# Side-chain chemistry of a minibinder against a flavoprotein domain

How can a small helical protein bind a surface where nonpolar side chains, charged groups and exposed backbone lie close together? Covering nonpolar surface releases water, which is favorable, but a polar group that loses its water needs a new partner. That is the problem posed by our target, a flavoprotein domain-containing protein.

The target sequence, which may be one domain of the protein: MRRERGSWQQLWWDARMAPPVLYLLGSAAPPVLQAGTVVEEARRRGWDVCLGLTPTAADWLEDQLPQLEQTSGHPVRSRYKRPGRPDVWPPASVALVAPATFNTLNQWALGLTDKFVVGFAAEAIGKGIPLVTMPCVNAAYARHPQFPRSLATLRDAGVRVLYGEGGFVPNPPGRGRPDSYPWPLALEAASAALDTADGDGAAPHTAAADPAGARHARCVPGRTEHGRP

The starting minibinder, 84 residues long: GRSYSLDDLAAMKTRADRRRLLDALQRGLSVSDLFSDREASEPGNARWVSMARAFFAAQERKVRSGRRLDEDDFDNFFDYFFGS

Folding the sequences together gives this model.
């Protein structure tokens, strides 16, 4: 009696209460070595975190991968899944590409998708998944003409690029060890991207497709799939 | 294995200094005692020590697997840590 009445409502509540999913996609720059701390902090901020790494970054973190999987609660990925295998991550609410190396940013902007992390980020543009990135480049790479072109390309595609004032700035000449890579700014931007997407993706934006609104009220497959950790 | 202090790494101010370290690691030099316990315990150092140890361990694993080290990875590491 009580179980049947509550089971549909419980699924509806679980879907509404499930934490948003952050894909943290890191490439091989020194701040990626802080991934464990960043995953813990993102989880404290209410994210269900899935960590993806370029192959080089995964090599750097090899000794930490078991702990990173335990802390996040998900497999750490650095490669495309094999064909026919089920997805091991819940659907992303927001993707944060940080740290993003010069190589990662250029490949992403040019649509070069042989690495899983870049391939996901490139496809996310077309899927409308909210995207934030924070570069980590030295001053010499920042002067290369492709760098501003790649940032502009990503910004034009709707990516929130945290470079310059209020984001990442290359080390000043003669100053070592910057205070820290501004991970708090990256996580704040991910939260802001979620809030904007929820406002935009709420019923007003899907009103034309709202025969599905009744499905949302009774059964929300996208929300159930999306919100399940 | 060779031990290194923060001062030792900071003294590698030129690309030539860093290239010599890269070449030595490529030839099999092991970094066994990166930073003393005292350096690791100084205020503000624990994060940097942990990151540096992880980076050098990864380089040594790369060499053991027969791969070539990437000079750009070293330049990015030193630029980030020491602002050169």
């Amino acid at each position: 009696m009580r179980r049947e009445r509550g089971s549909w409502q419980q699924l509806w509540w679980d879907a509404r209460m499930a934490p948003p999913v952050l894909y943290l996609l890191g490439s091989a720059a020194p701040p990626v070595l802080q991934a464990g701390t960043v995953v813990e902090e993102a989880r404290r901020r209410g994210w269900d975190v899935c960590l993806g790494l370029t192959p080089t970054a995964a090599d750097w973190l090899e000794d930490q991968l078991p702990q990173l999987e335990q802390t996040s609660g998900h497999p750490v990925r650095s490669r495309y899944k094999r064909p026919g295998r089920p997805d091991v991550w819940p659907p992303a609410s927001v993707a944060l590409v940080a740290p993003a190396t010069f190589n990662t940013l250029n490949q992403w902007a040019l649509g070069l998708t042989d690495k899983f992390v870049v391939g996901f980020a490139a496809e996310a543009i077309g899927k409308g998944i909210p995207l934030v990135t924070m570069p980590c480049v030295n001053a010499a790479y920042a002067r290369h003409p492709q760098f501003p072109r790649s940032l502009a390309t990503l910004r034009d595609a709707g990516v929130r690029v945290l470079y310059g004032e209020g984001g990442f700035v290359p080390n000043p000449p003669g100053r070592g060890r910057p205070d820290s890579y501004p991970w708090p700014l990256a996580l704040e931007a991910a939260s802001a991207a979620l809030d904007t997407a929820d406002g935009d993706g709420a019923a007003p934006h899907t009103a034309a497709a709202d025969p599905a609104g009744a499905r949302h009220a009774r059964c929300v497959p996208g929300r159930t799939e999306h919100g399940r950790p | 294995g060779r031990s290194y202090s923060l001062d030792d790494l900071a003294a590698m101010k030129t690309r030539a200094d860093r290239r010599r370290l890269l070449d030595a690691l490529q030839r099999g030099l092991s970094v066994s005692d990166l930073f003393s316990d005292r350096e690791a315990s100084e205020p503000g150092n624990a994060r940097w020590v942990s990151m540096a140890r992880a980076f050098f361990a990864a380089q040594e694993r790369k060499v053991r697997s027969g791969r070539r080290l990437d000079e750009d990875d070293f330049d990015n590491f030193f630029d980030y840590f020491f602002g050169s």

At the start, the binder's fourth and fifth helices face three parts of the target: a helical stretch from Pro30 to Gln34, another where Trp60 sits among acidic residues, and loops that include Asn138 and Pro178. Every structure and binding outcome described here is computed rather than measured. Each mutant is made from the best design so far, the incumbent, and compared with it.

## 1. Glutamate in place of Asp73

With glutamate in place of Asp73, in the binder's fifth helix, the design is predicted to bind better. Aspartate only rests against target Trp60, whereas glutamate also hydrogen-bonds to it and reaches target Thr56. The extra methylene probably brings the carboxylate within range of the indole NH. This mutant becomes the incumbent.

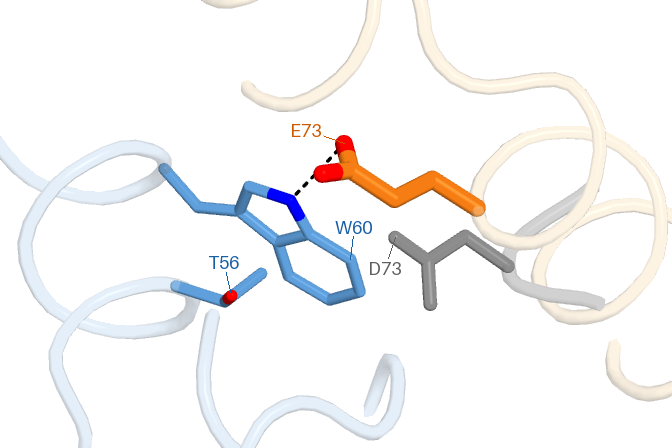
Glutamate (orange) in place of binder Asp73 (gray), with target Thr56 and Trp60 (blue). These views use one predicted model apiece and draw its polar contacts as dashes; some don't hold up in repeat predictions, and the text doesn't count them.

## 2. Leucine in place of Arg47, threonine in place of Ala54

Relative to the incumbent, leucine in place of Arg47 and threonine in place of Ala54 make a better predicted binder. Both sit in the fourth helix. Leucine gives up arginine's hydrogen bond to the backbone of target Asp179, but still touches that residue and Gln34, and adds Pro178. Where alanine only grazed the target, threonine lies against its Leu33 and hydrogen-bonds to its Gln64. Either change could supply the gain, and both are carried forward.

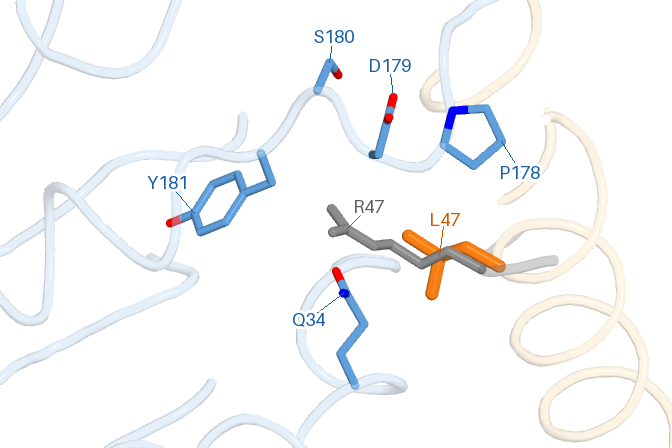
Leucine in place of binder Arg47, with target Gln34, Pro178, Asp179, Ser180 and Tyr181.

## 3. Glutamate in place of both Asp7 and Arg67

The modeled complex suggests that glutamate in place of both Asp7 and Arg67 leaves binding about the same. Asp7, in the binder's first helix, forms a salt bridge with target Arg175, and Arg67, in a binder loop, forms one with target Asp59. Neither glutamate keeps a lasting contact. These ion pairs may be worth little because water competes well for their charges. The incumbent stays.

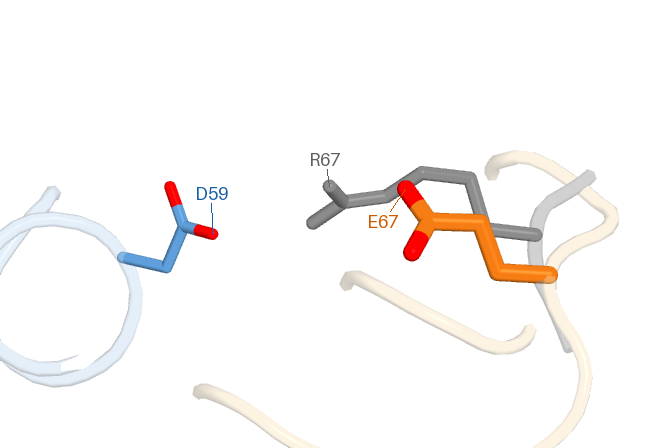
Glutamate in place of binder Arg67, with target Asp59.

## 4. Methionine in place of Phe77

When methionine is put in place of Phe77, in the fifth helix, binding is expected to persist essentially unchanged. The ring only brushes target Pro30 and Leu33, while methionine settles against both and against Trp60. Elsewhere the binder gains a hydrogen bond to target Arg177 and loses those to Asn138 and Gly174, so the effects may cancel. The change is not kept.

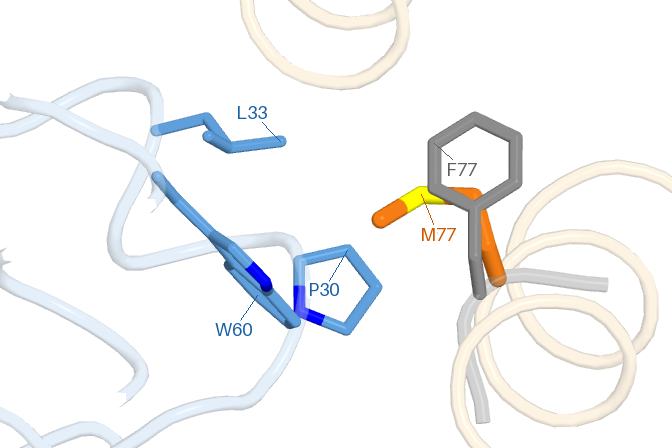
Methionine in place of binder Phe77, with target Pro30, Leu33 and Trp60.

## 5. Glutamine in place of Met51, methionine in place of Phe82

Glutamine in place of Met51, with methionine in place of Phe82, seems unfavorable to predicted binding. Met51, in the fourth helix, spans target Pro30, Leu33 and Gln34, of which glutamine retains only Leu33. In the fifth helix, position 82 loses its backbone hydrogen bond to target Gly174 and its packing against Arg175. An amide plausibly suits the largely nonpolar patch less well than a thioether does, but either change could be responsible. Both are discarded.

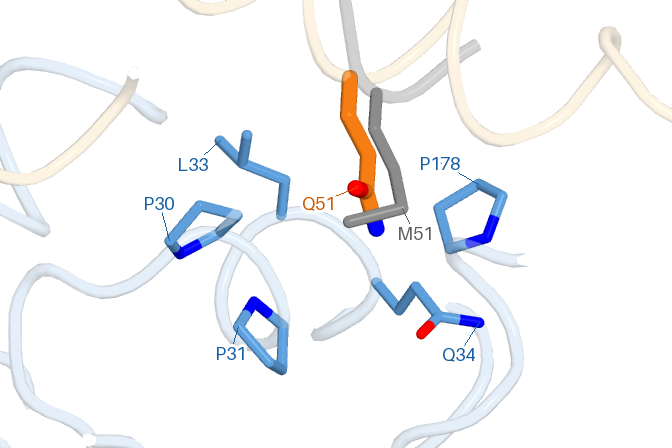
Glutamine in place of binder Met51, with target Pro30, Pro31, Leu33, Gln34 and Pro178.

## 6. Glutamate in place of Arg67

For the mutant with only glutamate in place of Arg67, the interface is predicted to hold about as well as before. The salt bridge to target Asp59 disappears, while binder Phe77 gains contact with target Leu33. Tolerance of a charge reversal suggests that this bridge contributes little. The incumbent is retained.

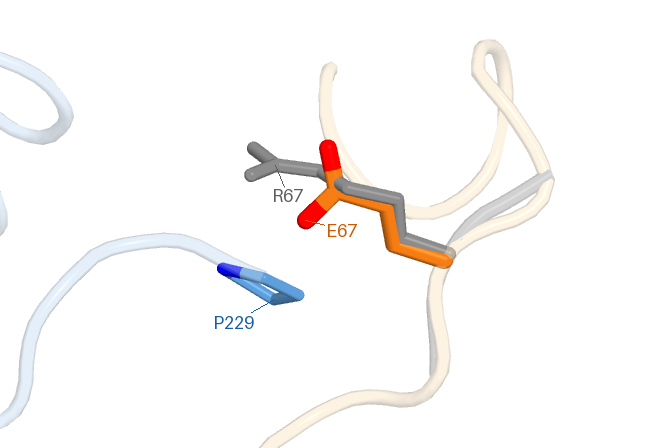
Glutamate in place of binder Arg67, with the old binder laid onto the new pose and target Pro229 drawn.

## 7. Glutamine in place of Met51, glutamate in place of Arg61

Compared with the incumbent, glutamine in place of Met51 and glutamate in place of Arg61 make a far poorer predicted binder. No reliable binding arrangement emerges, so we can reason only from the old contacts. Arg61, in the fourth helix, hydrogen-bonds to the backbone of target Asp59 and Trp60 and pairs with Glu62 and Asp63. A carboxylate would probably be repelled there, compounding any packing lost at binder position 51. Neither change is kept.

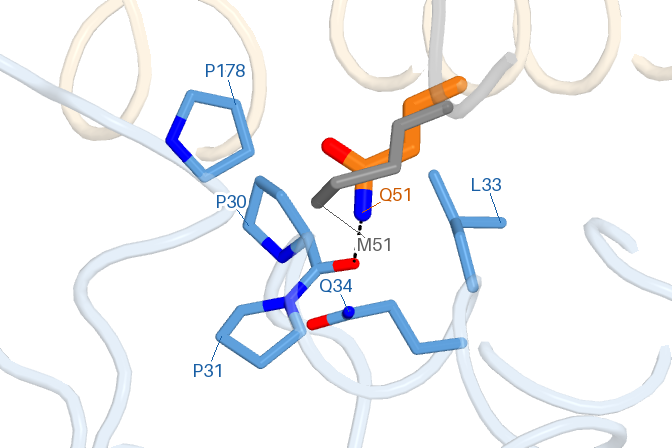
Glutamine in place of binder Met51, shown with target Pro30, Pro31, Leu33, Gln34 and Pro178.

## 8. Tyrosine in place of Trp48, valine in place of Met51

The model suggests that tyrosine in place of Trp48 and valine in place of Met51 greatly loosen binding. Tyrosine, in the fourth helix, preserves tryptophan's contact with target Pro178. Valine touches target Leu33 but misses Pro30 and Gln34. Its short, branched side chain is the likelier cause, although the smaller ring at position 48 may contribute. The incumbent stands.

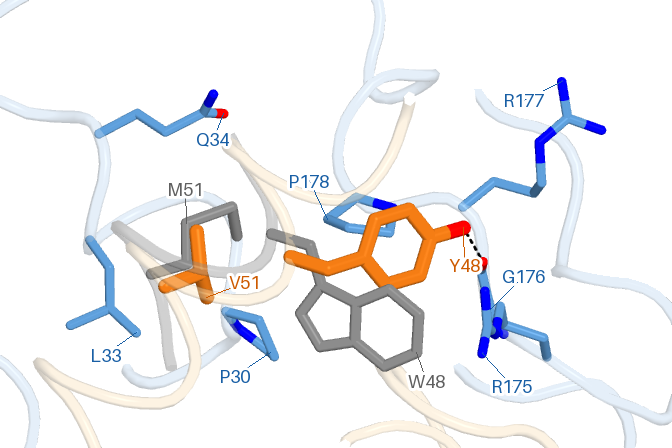
Valine in place of binder Met51 and tyrosine in place of Trp48, with target Pro30, Leu33, Gln34 and Arg175 through Pro178.

## 9. Lysine in place of Met51

With lysine in place of Met51, binding is expected to weaken sharply. Lysine adds a hydrogen bond to target Gln34 and a salt bridge to Asp179, but loses Pro30, and binder Tyr80 loses its hydrogen bond to target Asn171. This mutant isolates position 51. The new polar contacts apparently fail to repay the cost of bringing a charge onto a largely nonpolar patch. Methionine stays.

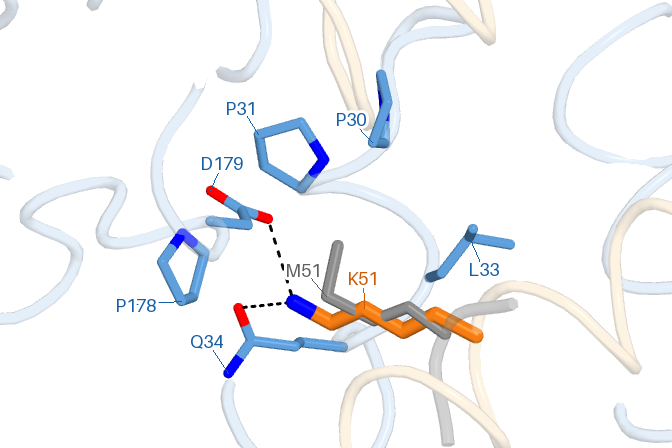
Lysine in place of binder Met51, with target Pro30, Pro31, Leu33, Gln34, Pro178 and Asp179.

## 10. Aspartate in place of Phe55, asparagine in place of Phe82

Aspartate in place of Phe55 and asparagine in place of Phe82 appear highly unfavorable to predicted binding. The binder cannot be placed with confidence. In the incumbent, Phe55 in the fourth helix lies against target Trp60, and Phe82 against target Arg175. Small polar groups would presumably forfeit that packing, though their separate costs are unknown. Both changes are dropped.

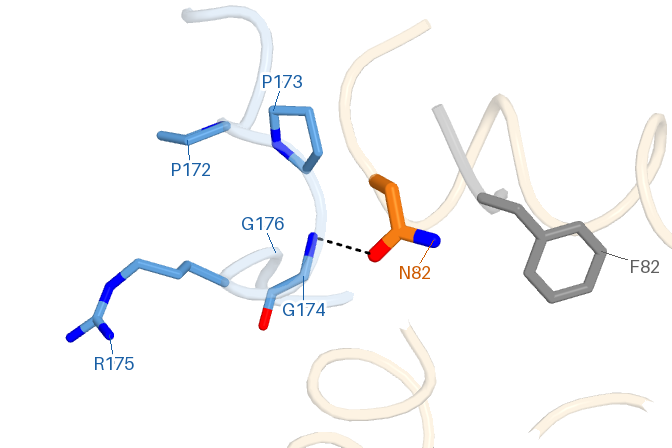
Asparagine in place of binder Phe82, with target Pro172 through Gly176.

## 11. Threonine in place of Ala58, proline in place of Asp79

With threonine in place of Ala58 and proline in place of Asp79, the design is predicted to bind worse. Threonine, in the fourth helix, gains a hydrogen bond to the backbone of target Trp60, but binder Arg61 loses its own. Proline removes the hydrogen bond to target Asn138 and, lacking a backbone NH, may disturb the fifth helix. Crowding or helix strain could explain the result. The incumbent remains.

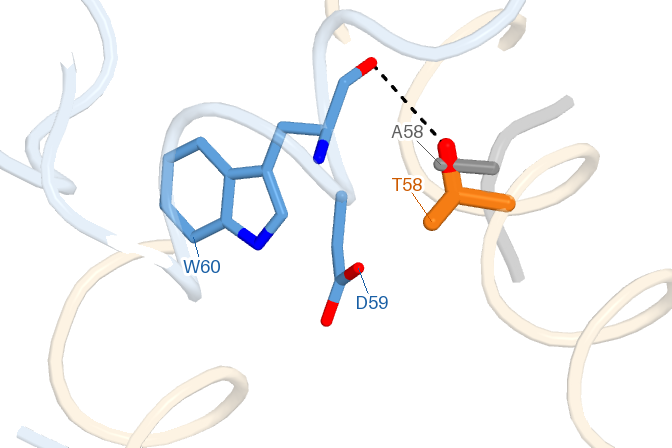
Threonine in place of binder Ala58, with target Asp59 and Trp60.

## 12. Tryptophan in place of both Leu47 and Gln59

Relative to the incumbent, tryptophan in place of both Leu47 and Gln59, in the fourth helix, makes a much poorer predicted binder. Leucine fits against target Gln34, Pro178 and Asp179, whereas tryptophan merely skims Gln34 and Pro178. Binder position 59 loses its faint contact with target Trp60, and hydrogen bonds elsewhere also break. The bulky rings may shift the binder without adding useful packing. Neither is kept.

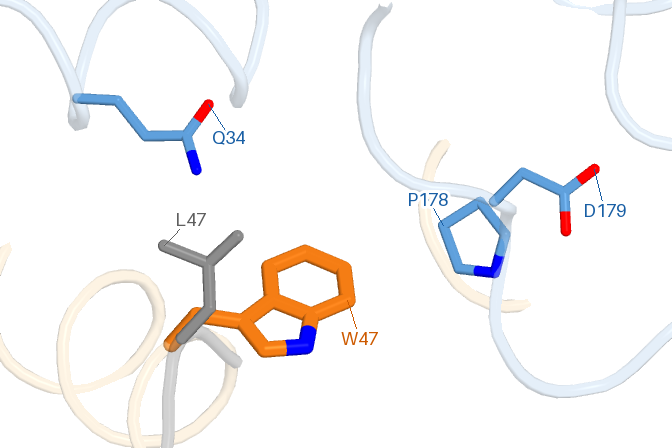
Tryptophan in place of binder Leu47, with target Gln34, Pro178 and Asp179.

## 13. Proline in place of Arg67, isoleucine in place of Phe81

The modeled complex indicates that proline in place of Arg67 and isoleucine in place of Phe81 loosen binding. Phe81, in the fifth helix, touches target Pro30 and Pro178 and shares a backbone hydrogen bond with Gly176. Isoleucine keeps only Pro178. Proline removes a salt bridge that already looks dispensable, but it may also constrain the binder's loop, so the cause remains open. The incumbent is unchanged.

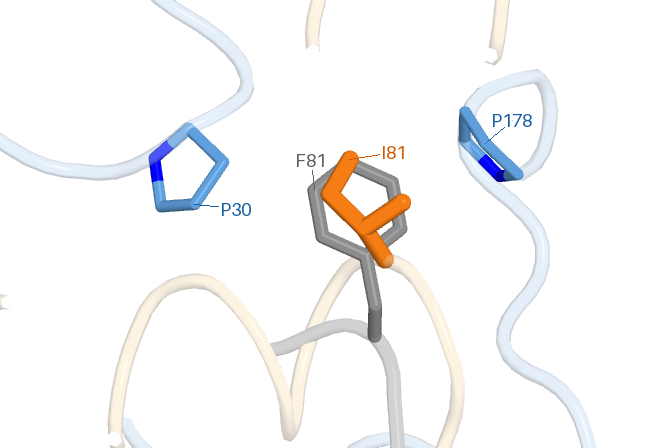
Isoleucine in place of binder Phe81, with target Pro30 and Pro178.

## 14. Phenylalanine in place of Tyr80, glutamate in place of Phe81

When phenylalanine stands in place of Tyr80 and glutamate in place of Phe81, binding is expected to weaken. The fifth-helix ring at position 80 still meets target Pro30, Pro31 and Cys136 and adds Phe168, but the hydrogen bond to Asn171 goes. Glutamate loses the backbone bond to target Gly176 and lays a charged side chain against Pro30 and Pro178, which is probably costly. The effects cannot be separated, and neither change is kept.

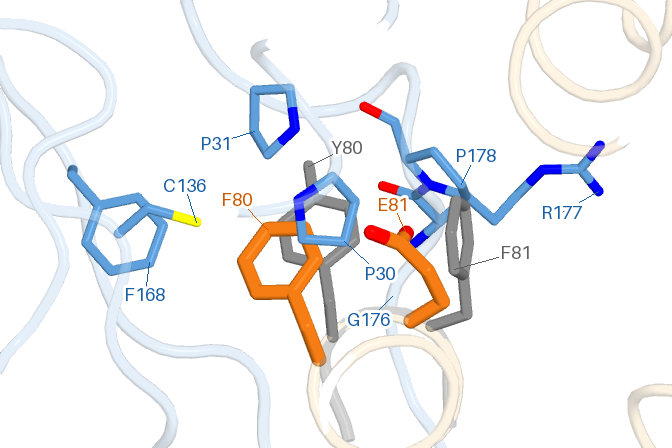
Phenylalanine in place of binder Tyr80 and glutamate in place of Phe81, with target Pro30, Pro31, Cys136, Phe168 and Gly176 through Pro178.

## 15. Methionine in place of Phe81

Methionine in place of Phe81 seems favorable to predicted binding. It keeps target Pro178 but gives up Pro30 and the bond to Gly176. Binder Met51 now reaches target Pro178, and binder Phe77 closes onto target Pro30 and Leu33, although hydrogen bonds to target Asn138 and Gly174 are lost. A flexible, unbranched chain may let its neighbors settle. The isoleucine mutant has similar contacts, however, so contacts do not fully explain the gain. This mutant becomes the incumbent.

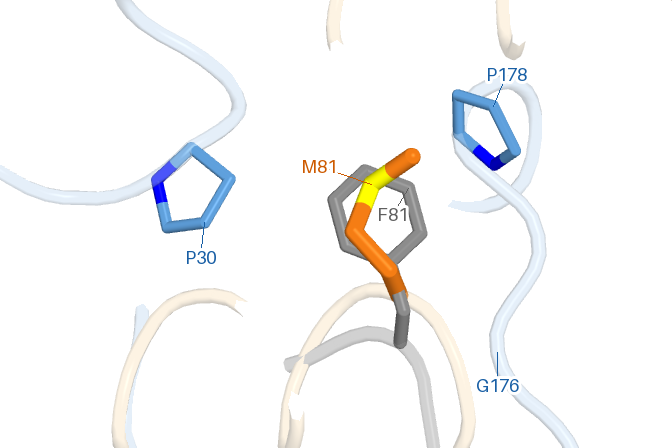
Methionine in place of binder Phe81, with target Pro30, Gly176 and Pro178.

## 16. Tyrosine in place of Arg67

With tyrosine in place of Arg67, the design is predicted to bind much as before. The salt bridge to target Asp59 goes, and the ring finds no lasting partner. This loop side chain again appears to matter little. Arginine is retained.

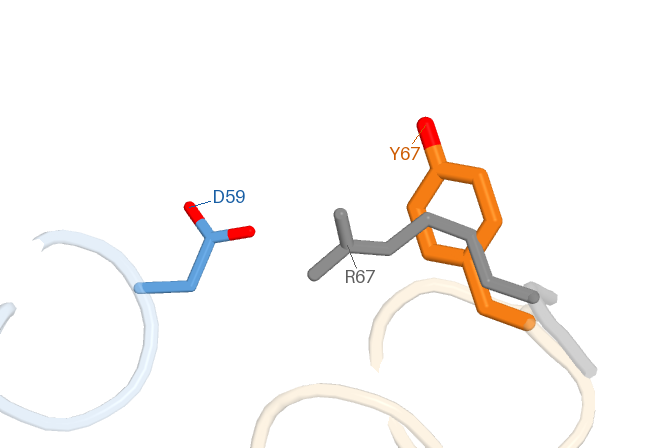
Tyrosine in place of binder Arg67, with target Asp59.

## 17. Tyrosine in place of Phe55, arginine in place of Ser65

Against the incumbent, tyrosine in place of Phe55 and arginine in place of Ser65 make a better predicted binder. Tyrosine preserves the aromatic contact with target Trp60. Farther along the fourth helix, where serine had no stable partner, arginine forms a salt bridge with target Glu62. Added positive charge beside this acidic stretch is a plausible explanation, but neither change is tested alone. Both are carried forward.

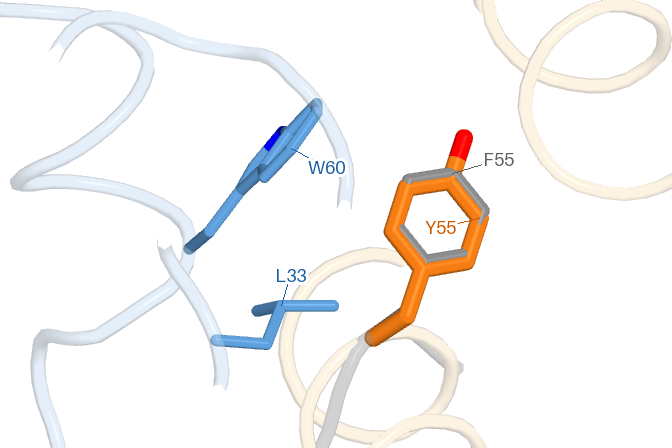
Tyrosine in place of binder Phe55, with target Leu33 and Trp60.

## 18. Leucine in place of both Lys13 and Ala58

Modeling suggests that leucine in place of both Lys13 and Ala58 loosens binding drastically. It yields no trustworthy complex. In the incumbent, Lys13 in a binder loop scarcely reaches target Gly174, while Ala58 sits directly against target Trp60. Leucine may be too large for that space, which would fit the threonine result, though both mutants carry a second change. The incumbent stays.

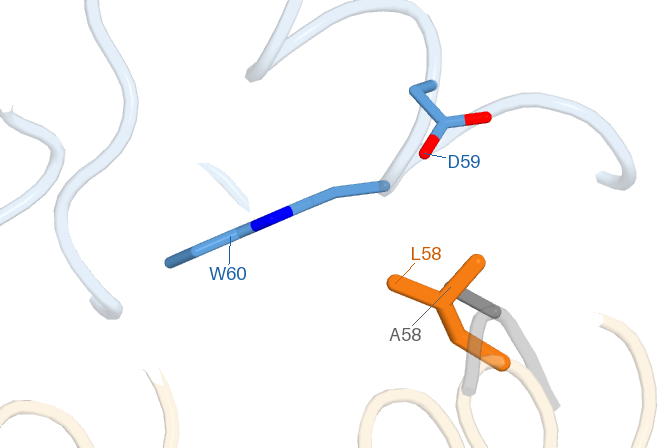
Leucine in place of binder Ala58, with target Asp59 and Trp60.

## What this target wants from a binder

The best design overall is mutant 17: GRSYSLDDLAAMKTRADRRRLLDALQRGLSVSDLFSDREASEPGNALWVSMARTYFAAQERKVRRGRRLDEDEFDNFFDYMFGS

It carries Leu47, Thr54, Tyr55, Arg65, Glu73 and Met81. Its interface is confidently modeled, and it is predicted to bind far better than the start.

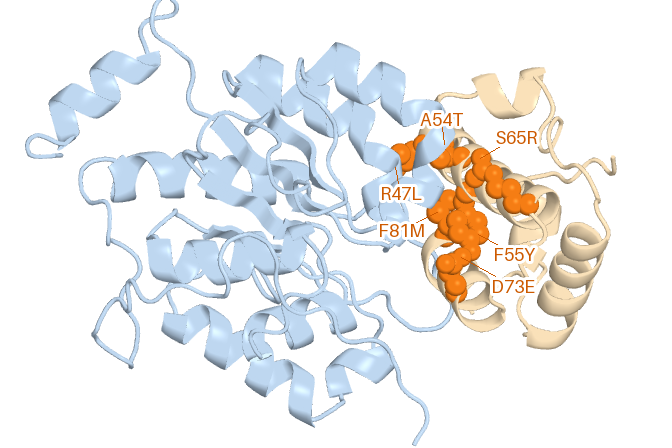
The whole final complex, with the target pale blue, the binder pale orange and the side chains that differ from the start as orange spheres.

Around target Pro30, Leu33 and Pro178, the predictions favor flexible nonpolar side chains, most clearly methionine at binder positions 51 and 81. Binder Leu47, Trp48, Thr54 and Phe77 complete this packing, and Tyr80 links it to the target's loops. Around target Trp60, the favored designs have an aromatic ring at binder position 55, a small alanine at 58 and glutamate at 73. Facing target Glu62 and Asp63, the best design has arginines at 61 and 65, whereas loop position 67 tolerates glutamate or tyrosine.

The predictions argue most directly against lysine at binder position 51. With less certainty, because these changes come in pairs, they also disfavor short or polar side chains there, acids at 55, 61 or 81, extra bulk at 47 or 58, and proline at 67 or 79. Overall, they favor preserving close nonpolar packing over trading it for an extra hydrogen bond or salt bridge.